Interviewer: The target is a bacterial SdpR family autorepressor, a transcription factor: MNTLFKALNDPTRRQMLDLLRGGDLTAGEIADRFAMTKPSISHHLDLLRQAGLVESTRQGQFIYYSLNTSVLDELLGWLLSLGQPGLSRPGLSESAQSPSETVVQTPKNHEED

The starting antibody Fv is: VH: QVQLVQSGAEVKKPGSSVKVSCKASGGTLNLRLVSWVRQAPGQGLEWMGWIYPIKGITNYAQKFQGRVIITADESSNTAYMELNSLKSEDTAVYYCAKEEYTLGSILDAHLFLYADIWGQGTMVTVSS VL: DIVLTQTPLSLPVSLGDQASISCRSSQSLEDSEGNNGLHWYLQKPGQSPKLLIYKASNRASGVPDRFSGSGSGTDFTLKISRVEAEDLGVYFCSQSYNFRSFTFGAGTKLELK

Predicted starting complex, target first:
């Protein structure tokens, strides 16, 4: 199973990524925005970090989380390329095409990682 | 503040081409996803296409397919829109816009795009 | 293409009035998680469009809270609780549910009586 897709298959984690596009934040700052406990937020952040979507940096007594823009740039390119002519996959709808094809191409962008 | 600064107004003859530039300035913004939208005098907005420069992916509205070419130069942080075979109906203000995104359901491969920063517009007048 | 129909096309108001603008889509703009790819822009006279609301109900940065968006699926509404002079102009809805073919409504001109 692709760790990246597992980490992104959660609306809360995607909202955390959207929040971090506005700048680096501590787990406490993120927890305040989601009305969740700090341990619960830290668990989500660990899943995102293990998937390579965020990085953590110690600054004094605090740990700041930042987006991994290289990973996001590749993900965005993959999403924008789906449904291009010649890249449809059998048995998938347009709204359900996640690494799909009509051209002989599997979820190759993630397999090549 | 981040701004999109477009090239100046142009007057063109029918059958010619125009190339409008759009440069991001003021801050660290990279042009990652840029749309072009036009507005004829007294009319509404019409999307022409977008470019994702990192992967060289373009997507054009069907109405402009074959006449529009959208390019980008990442090193200069500048996008370009070229419209060929100009007609009087192409008289409009041409806007570039930076698209912001949010991820939708990954299983659905869904993505939401919306233009959060717009250039000042470039008037292109096509007349004899 | 997804057709967006705005009503009314012209909305005369007095300053301080509440205003309501409708946008209807020819097909649903809602994804499997309840997110809607419908956005609102204001174009003031002589200016570029400016993003007001994204994904049906999220205010863009710097947009006053007198602006609110609502709706889902095919029916969407923009409301202005108290119209100010700076709010005059043309309001466009836009969809990116099909991120390969954006469309705009025809616009609603908010103008003084």

Where does it sit?

Designer: On a largely helical surface, where target leucines 8, 75, 76 and 80 are flanked by charged Arg14, Arg21, Asp73 and Glu74. Numbering runs sequentially along each chain; antibody residues carry VH or VL, and the rest are the target's. All structures and binding outcomes here are computed, not measured.

Interviewer: The first variant takes VH Arg32 to Leu, VH Asp108 to Glu and VL Arg100 to Gln. The arginines respectively pair with Asp73 and hydrogen-bond to the Leu82 backbone; the aspartate has no stable partner.

Designer: The combination is predicted to be neutral, so the starting design remains the baseline. Both arginine interactions disappear, while VH Leu111 gains Leu79, which may compensate.

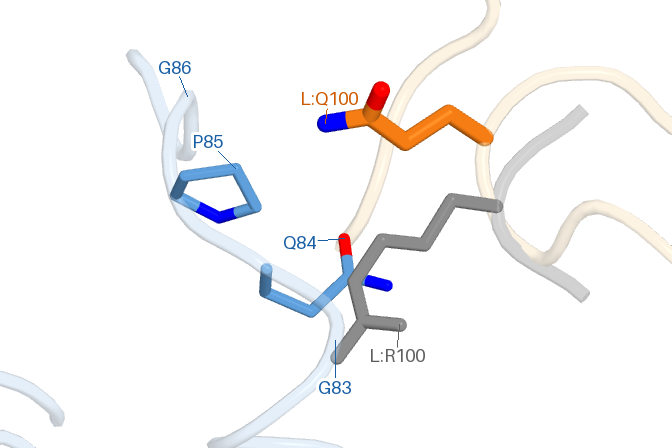
VL Arg100 to Gln near target Gly83 and Gln84, with the old side chain gray, the new orange and the target blue. The close-ups each come from a single predicted structure, whose polar contacts are dashed; the text goes by what most predictions agree on, which may be fewer bonds.

Interviewer: What about VH Leu31 to His, VH Ile106 to Met and VL Ser101 to Lys? Only the isoleucine holds the target, at Phe5 and Leu8.

Designer: The modelled interface improves, and this becomes the baseline. VH Met106 keeps those partners, and VL Lys101 finds none. VH His31 meets Thr69 and hydrogen-bonds to Asp73, as does VH Tyr52. These bonds plausibly outweigh VH Arg32 leaving Asp73 for the like-charged Arg21.

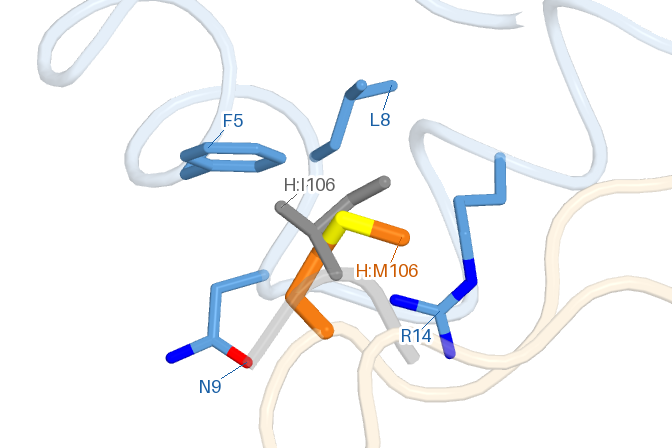
VH Ile106 to Met beside target Phe5, Leu8, Asn9 and Arg14.

Interviewer: Next come VH Thr58 to Ile, VH Leu103 to Lys and VL Arg100 to Lys. The threonine grazes Gln84, the leucine lies against Leu8 and Leu75, and the arginine now bonds to the Leu79 and Leu82 backbone.

Designer: Predicted affinity is much lower. Both VH positions lose contact, and VL Lys100 merely rests on Gly83. A charge probably suits the leucine patch poorly.

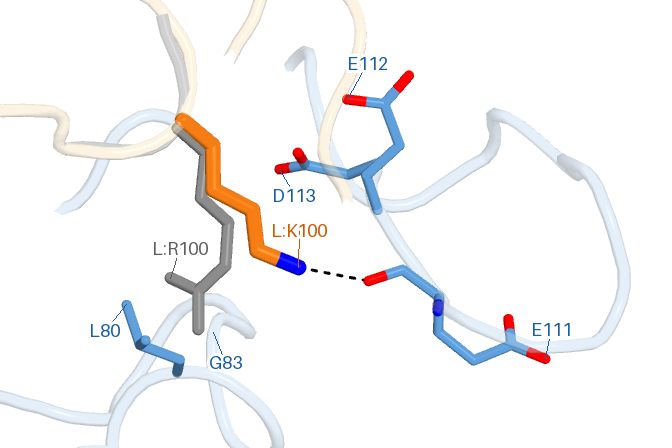
VL Arg100 to Lys, with target Leu80, Gly83 and Asp113.

Interviewer: And VH Leu33 to Lys, VH Pro53 to Ile and VL Glu33 to Gln? The leucine covers Leu76 and Leu80, the proline has no lasting contact, and the glutamate pairs with Arg14.

Designer: The modelled interface deteriorates sharply, with no reliable pose to read. Burying lysine among leucines or neutralizing Arg14's partner could be responsible.

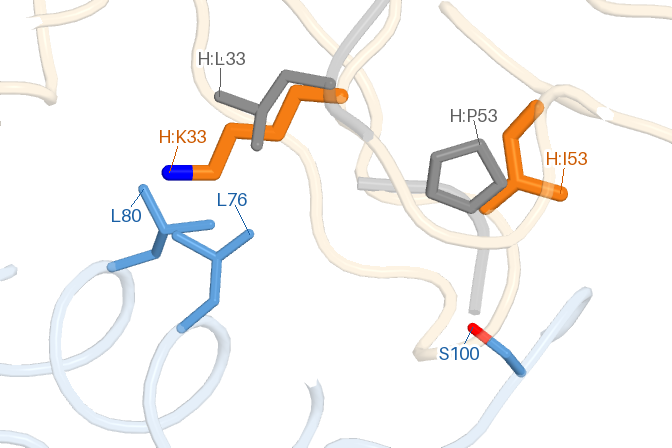
VH Leu33 to Lys and VH Pro53 to Ile, overlaid on the baseline pose with target Leu76 and Leu80.

Interviewer: Consider VH Ile57 to Val, VH Leu111 to Ile and VL Glu33 to Arg. The old residues meet, in order, Gly77, leucines 76, 79 and 80, and Arg14.

Designer: That is predicted to be strongly deleterious. VH Ile111 keeps its partners, but VH Val57 only skims the surface, and VH Leu33 loses Leu76. VL Arg33 replaces a salt bridge with a like charge near Arg14, a likely penalty.

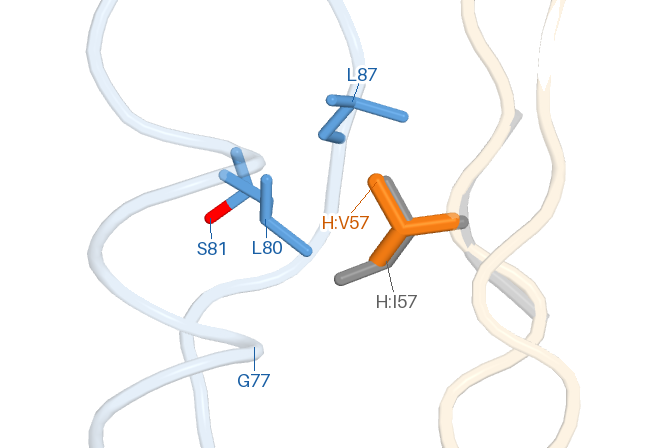
VH Ile57 to Val near target Gly77, Leu80, Ser81 and Leu87.

Interviewer: How about VH Tyr52 to Asp, VH Leu111 to Ala and VL Arg100 to Lys? The tyrosine bonds to Asp73 and covers Leu76, Gly77 and Leu80; the others hold the leucines and backbone just described.

Designer: Predicted affinity is far lower, and the antibody docks differently. The smaller VH side chains hardly reach the helix, and VL Lys100 lands on Asp113. Lost hydrophobic cover and an acid near Asp73 are plausible causes.

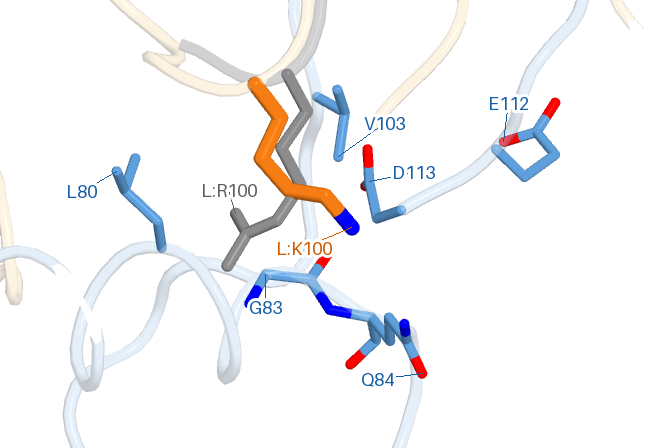
VL Arg100 to Lys, with target Leu80, Gln84, Glu112 and Asp113.

Interviewer: Then VH His31 to Thr, VH Ile54 to Leu and VL Arg100 to Pro? Both VH residues contact Asp73, and the arginine has its backbone bonds.

Designer: Predicted affinity is about level, so the baseline stays. Both new VH residues touch Asp73, but the hydrogen bonds to its side chain go, and VL Pro100 has no steady partner. Those bonds appear dispensable here, which tempers my earlier explanation.

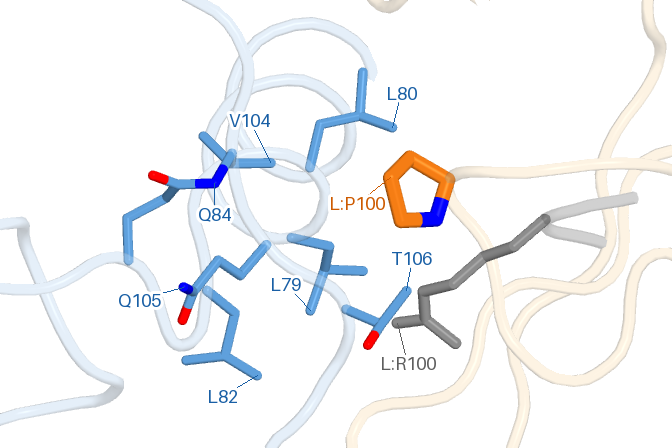
VL Arg100 to Pro, with target Leu79, Leu80, Leu82 and Gln84.

Interviewer: Take VH Lys55 to Thr, VH Leu103 to Phe and VL Glu33 to Asp. The lysine pairs with Glu74, the leucine meets Leu8 and Leu75, and the glutamate pairs with Arg14.

Designer: These are predicted to be neutral together and are not kept. VH Phe103 additionally reaches Leu72 and Leu79, perhaps offsetting the lost Glu74 bridge. VL Asp33 still pairs with Arg14.

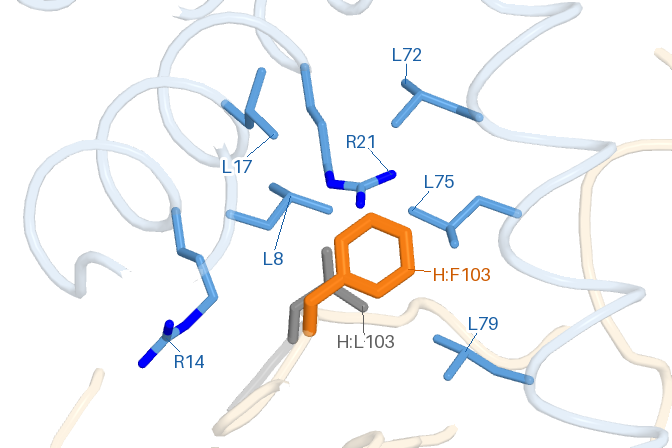
VH Leu103 to Phe among target Leu8, Leu72, Leu75 and Leu79.

Interviewer: What of VH Ala109 to Tyr, VL Phe99 to Ala and VL Arg100 to His? The alanine just brushes Leu79 and Leu82, the phenylalanine lies on Leu80, and the arginine bonds to nearby backbone.

Designer: Predicted affinity is higher, giving a new baseline. VH Tyr109 nestles against Phe5, Trp78, Leu79 and Leu82. VL Ala99 loses contact, while VL His100 bonds to the Leu80 backbone. The tyrosine likely fills hydrophobic space alanine left open, though no variant isolates it.

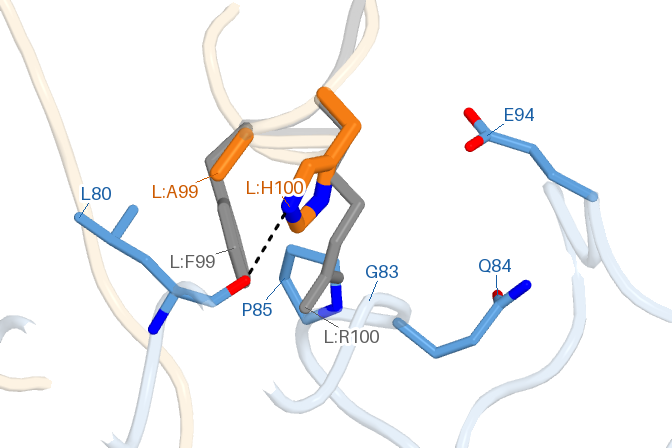
VL Arg100 to His and VL Phe99 to Ala near target Leu80, Gly83 and Gln84.

Interviewer: Now VH Ile57 to Val, VH Glu100 to Asp and VL Glu33 to Asp. The isoleucine grazes Gly77 and Ser81; the glutamates pair with Arg21 and Arg14, respectively.

Designer: The modelled interface deteriorates. VL Asp33 keeps its bridge, and VH Val57 remains peripheral. VH Asp100 scarcely reaches Arg21, suggesting that glutamate's length matters there.

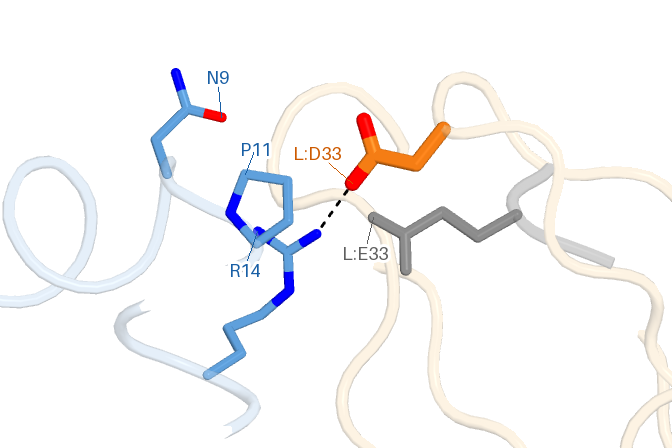
VL Glu33 to Asp beside target Asn9, Pro11 and Arg14.

Interviewer: And VH Tyr101 to Phe, VL Glu33 to Asp and VL Ala60 to His? The tyrosine lies against Arg21 and Leu76, its backbone bonding to Arg21. The glutamate holds Arg14, and the alanine has no partner.

Designer: This variant is predicted to be deleterious. The pose shifts, yet those interactions persist and VL His60 adds none, so the contacts don't explain it.

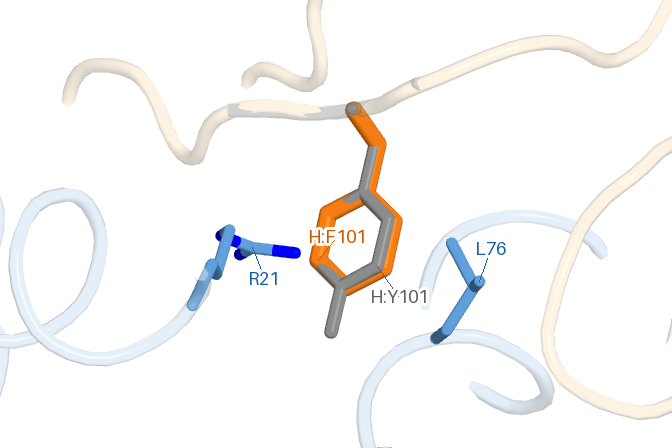
VH Tyr101 to Phe beside target Arg21 and Leu76.

Interviewer: What happens with VH Tyr52 to Leu, VH Ile54 to Phe and VH Ser105 to Gly? The first two contact Asp73, the tyrosine also spanning Leu76 to Leu80, and the serine grazes Arg14.

Designer: Predicted affinity is lower. VH Phe54 adds Glu74 and VH Gly105 changes little, but VH Leu52 retains only Leu76. Like aspartate earlier, leucine seems unable to supply tyrosine's broad ring and hydrogen bonding.

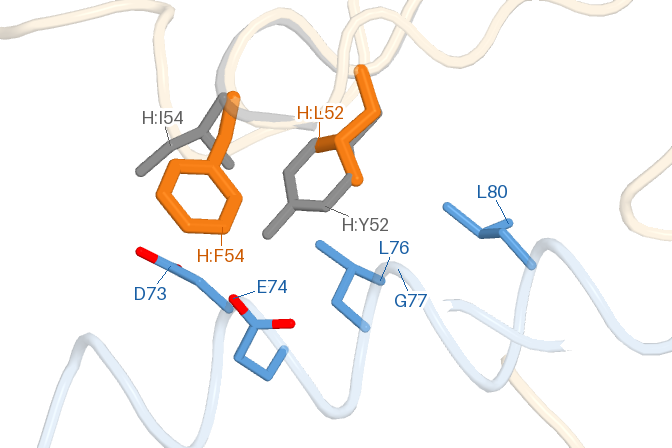
VH Tyr52 to Leu and VH Ile54 to Phe along target Asp73, Glu74, Leu76, Gly77 and Leu80.

Interviewer: How do VH Tyr101 to Trp, VH Leu107 to Ser and VL Ser32 to Leu fare? The tyrosine holds Arg21 and Leu76, the leucine brushes Asn9, and the serine has no steady contact.

Designer: The modelled interface is essentially unchanged, and the baseline stands. VH Trp101 extends to Leu72 and Leu75 while VH Leu103 loses Leu75, possibly an even trade. Neither other replacement engages the target.

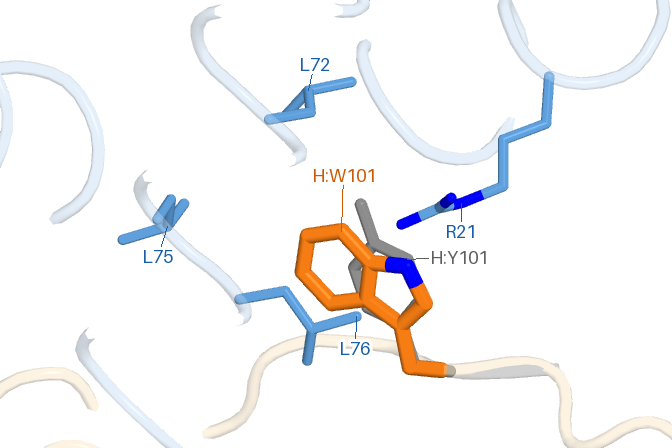
VH Tyr101 to Trp among target Arg21, Leu72, Leu75 and Leu76.

Interviewer: And VH Glu100 to Tyr, VH Gly104 to Lys and VL Gln27 to Asn? The glutamate pairs with Arg21, the glycine's backbone bonds to Arg14, and the glutamine has no partner.

Designer: Together they are predicted to be deleterious. VH Lys104 keeps the backbone bond, and VL Asn27 stays uninvolved. VH Tyr100 bonds to Asp18, but the Arg21 bridge and some neighboring leucine packing go. As with aspartate, losing that bridge is a likely cost.

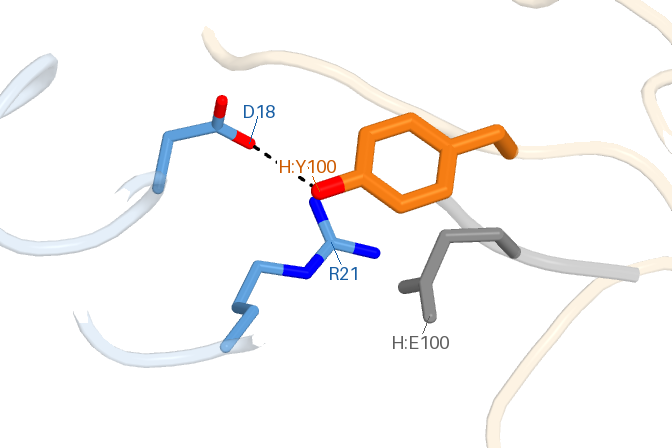
VH Glu100 to Tyr beside target Asp18 and Arg21.

Interviewer: Which design comes out best overall?

Designer: The one carrying VH His31, Met106 and Tyr109 with VL Ala99, His100 and Lys101. Its interface is confidently modelled, and its predicted affinity is higher than the starting design's: VH: QVQLVQSGAEVKKPGSSVKVSCKASGGTLNHRLVSWVRQAPGQGLEWMGWIYPIKGITNYAQKFQGRVIITADESSNTAYMELNSLKSEDTAVYYCAKEEYTLGSMLDYHLFLYADIWGQGTMVTVSS VL: DIVLTQTPLSLPVSLGDQASISCRSSQSLEDSEGNNGLHWYLQKPGQSPKLLIYKASNRASGVPDRFSGSGSGTDFTLKISRVEAEDLGVYFCSQSYNAHKFTFGAGTKLELK

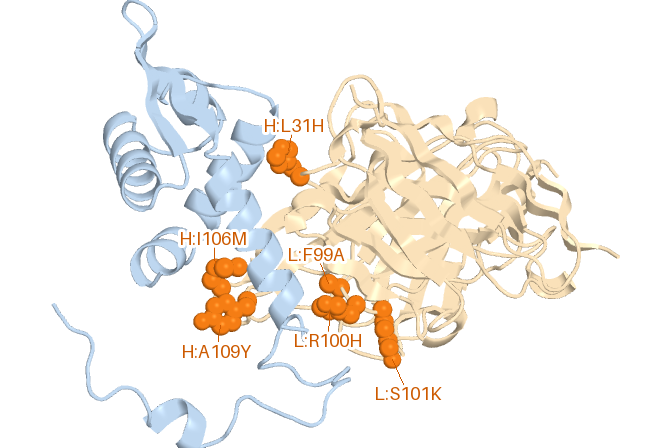
The final complex, target pale blue and antibody pale orange, with side chains that differ from the start as orange spheres.

Interviewer: So what does this target want?

Designer: The predictions favor hydrophobic cover with polar anchors, though replacements always come in groups. VH Leu33, Trp50 and Leu111 cover the Leu76 to Leu80 stretch, while VH Leu103, Met106 and a bulky Tyr109 engage the surface around Phe5, Leu8 and Trp78. They favor tyrosine at VH 52 by Asp73, tyrosine or tryptophan at VH 101, glutamate at VH 100 for Arg21, and an acid at VL 33 for Arg14. VL 100 looks more permissive, although both lysine variants there fare poorly in the models. Avoid charges in the leucine patch, smaller side chains at VH 52 or 111, and removing either arginine's acidic partner.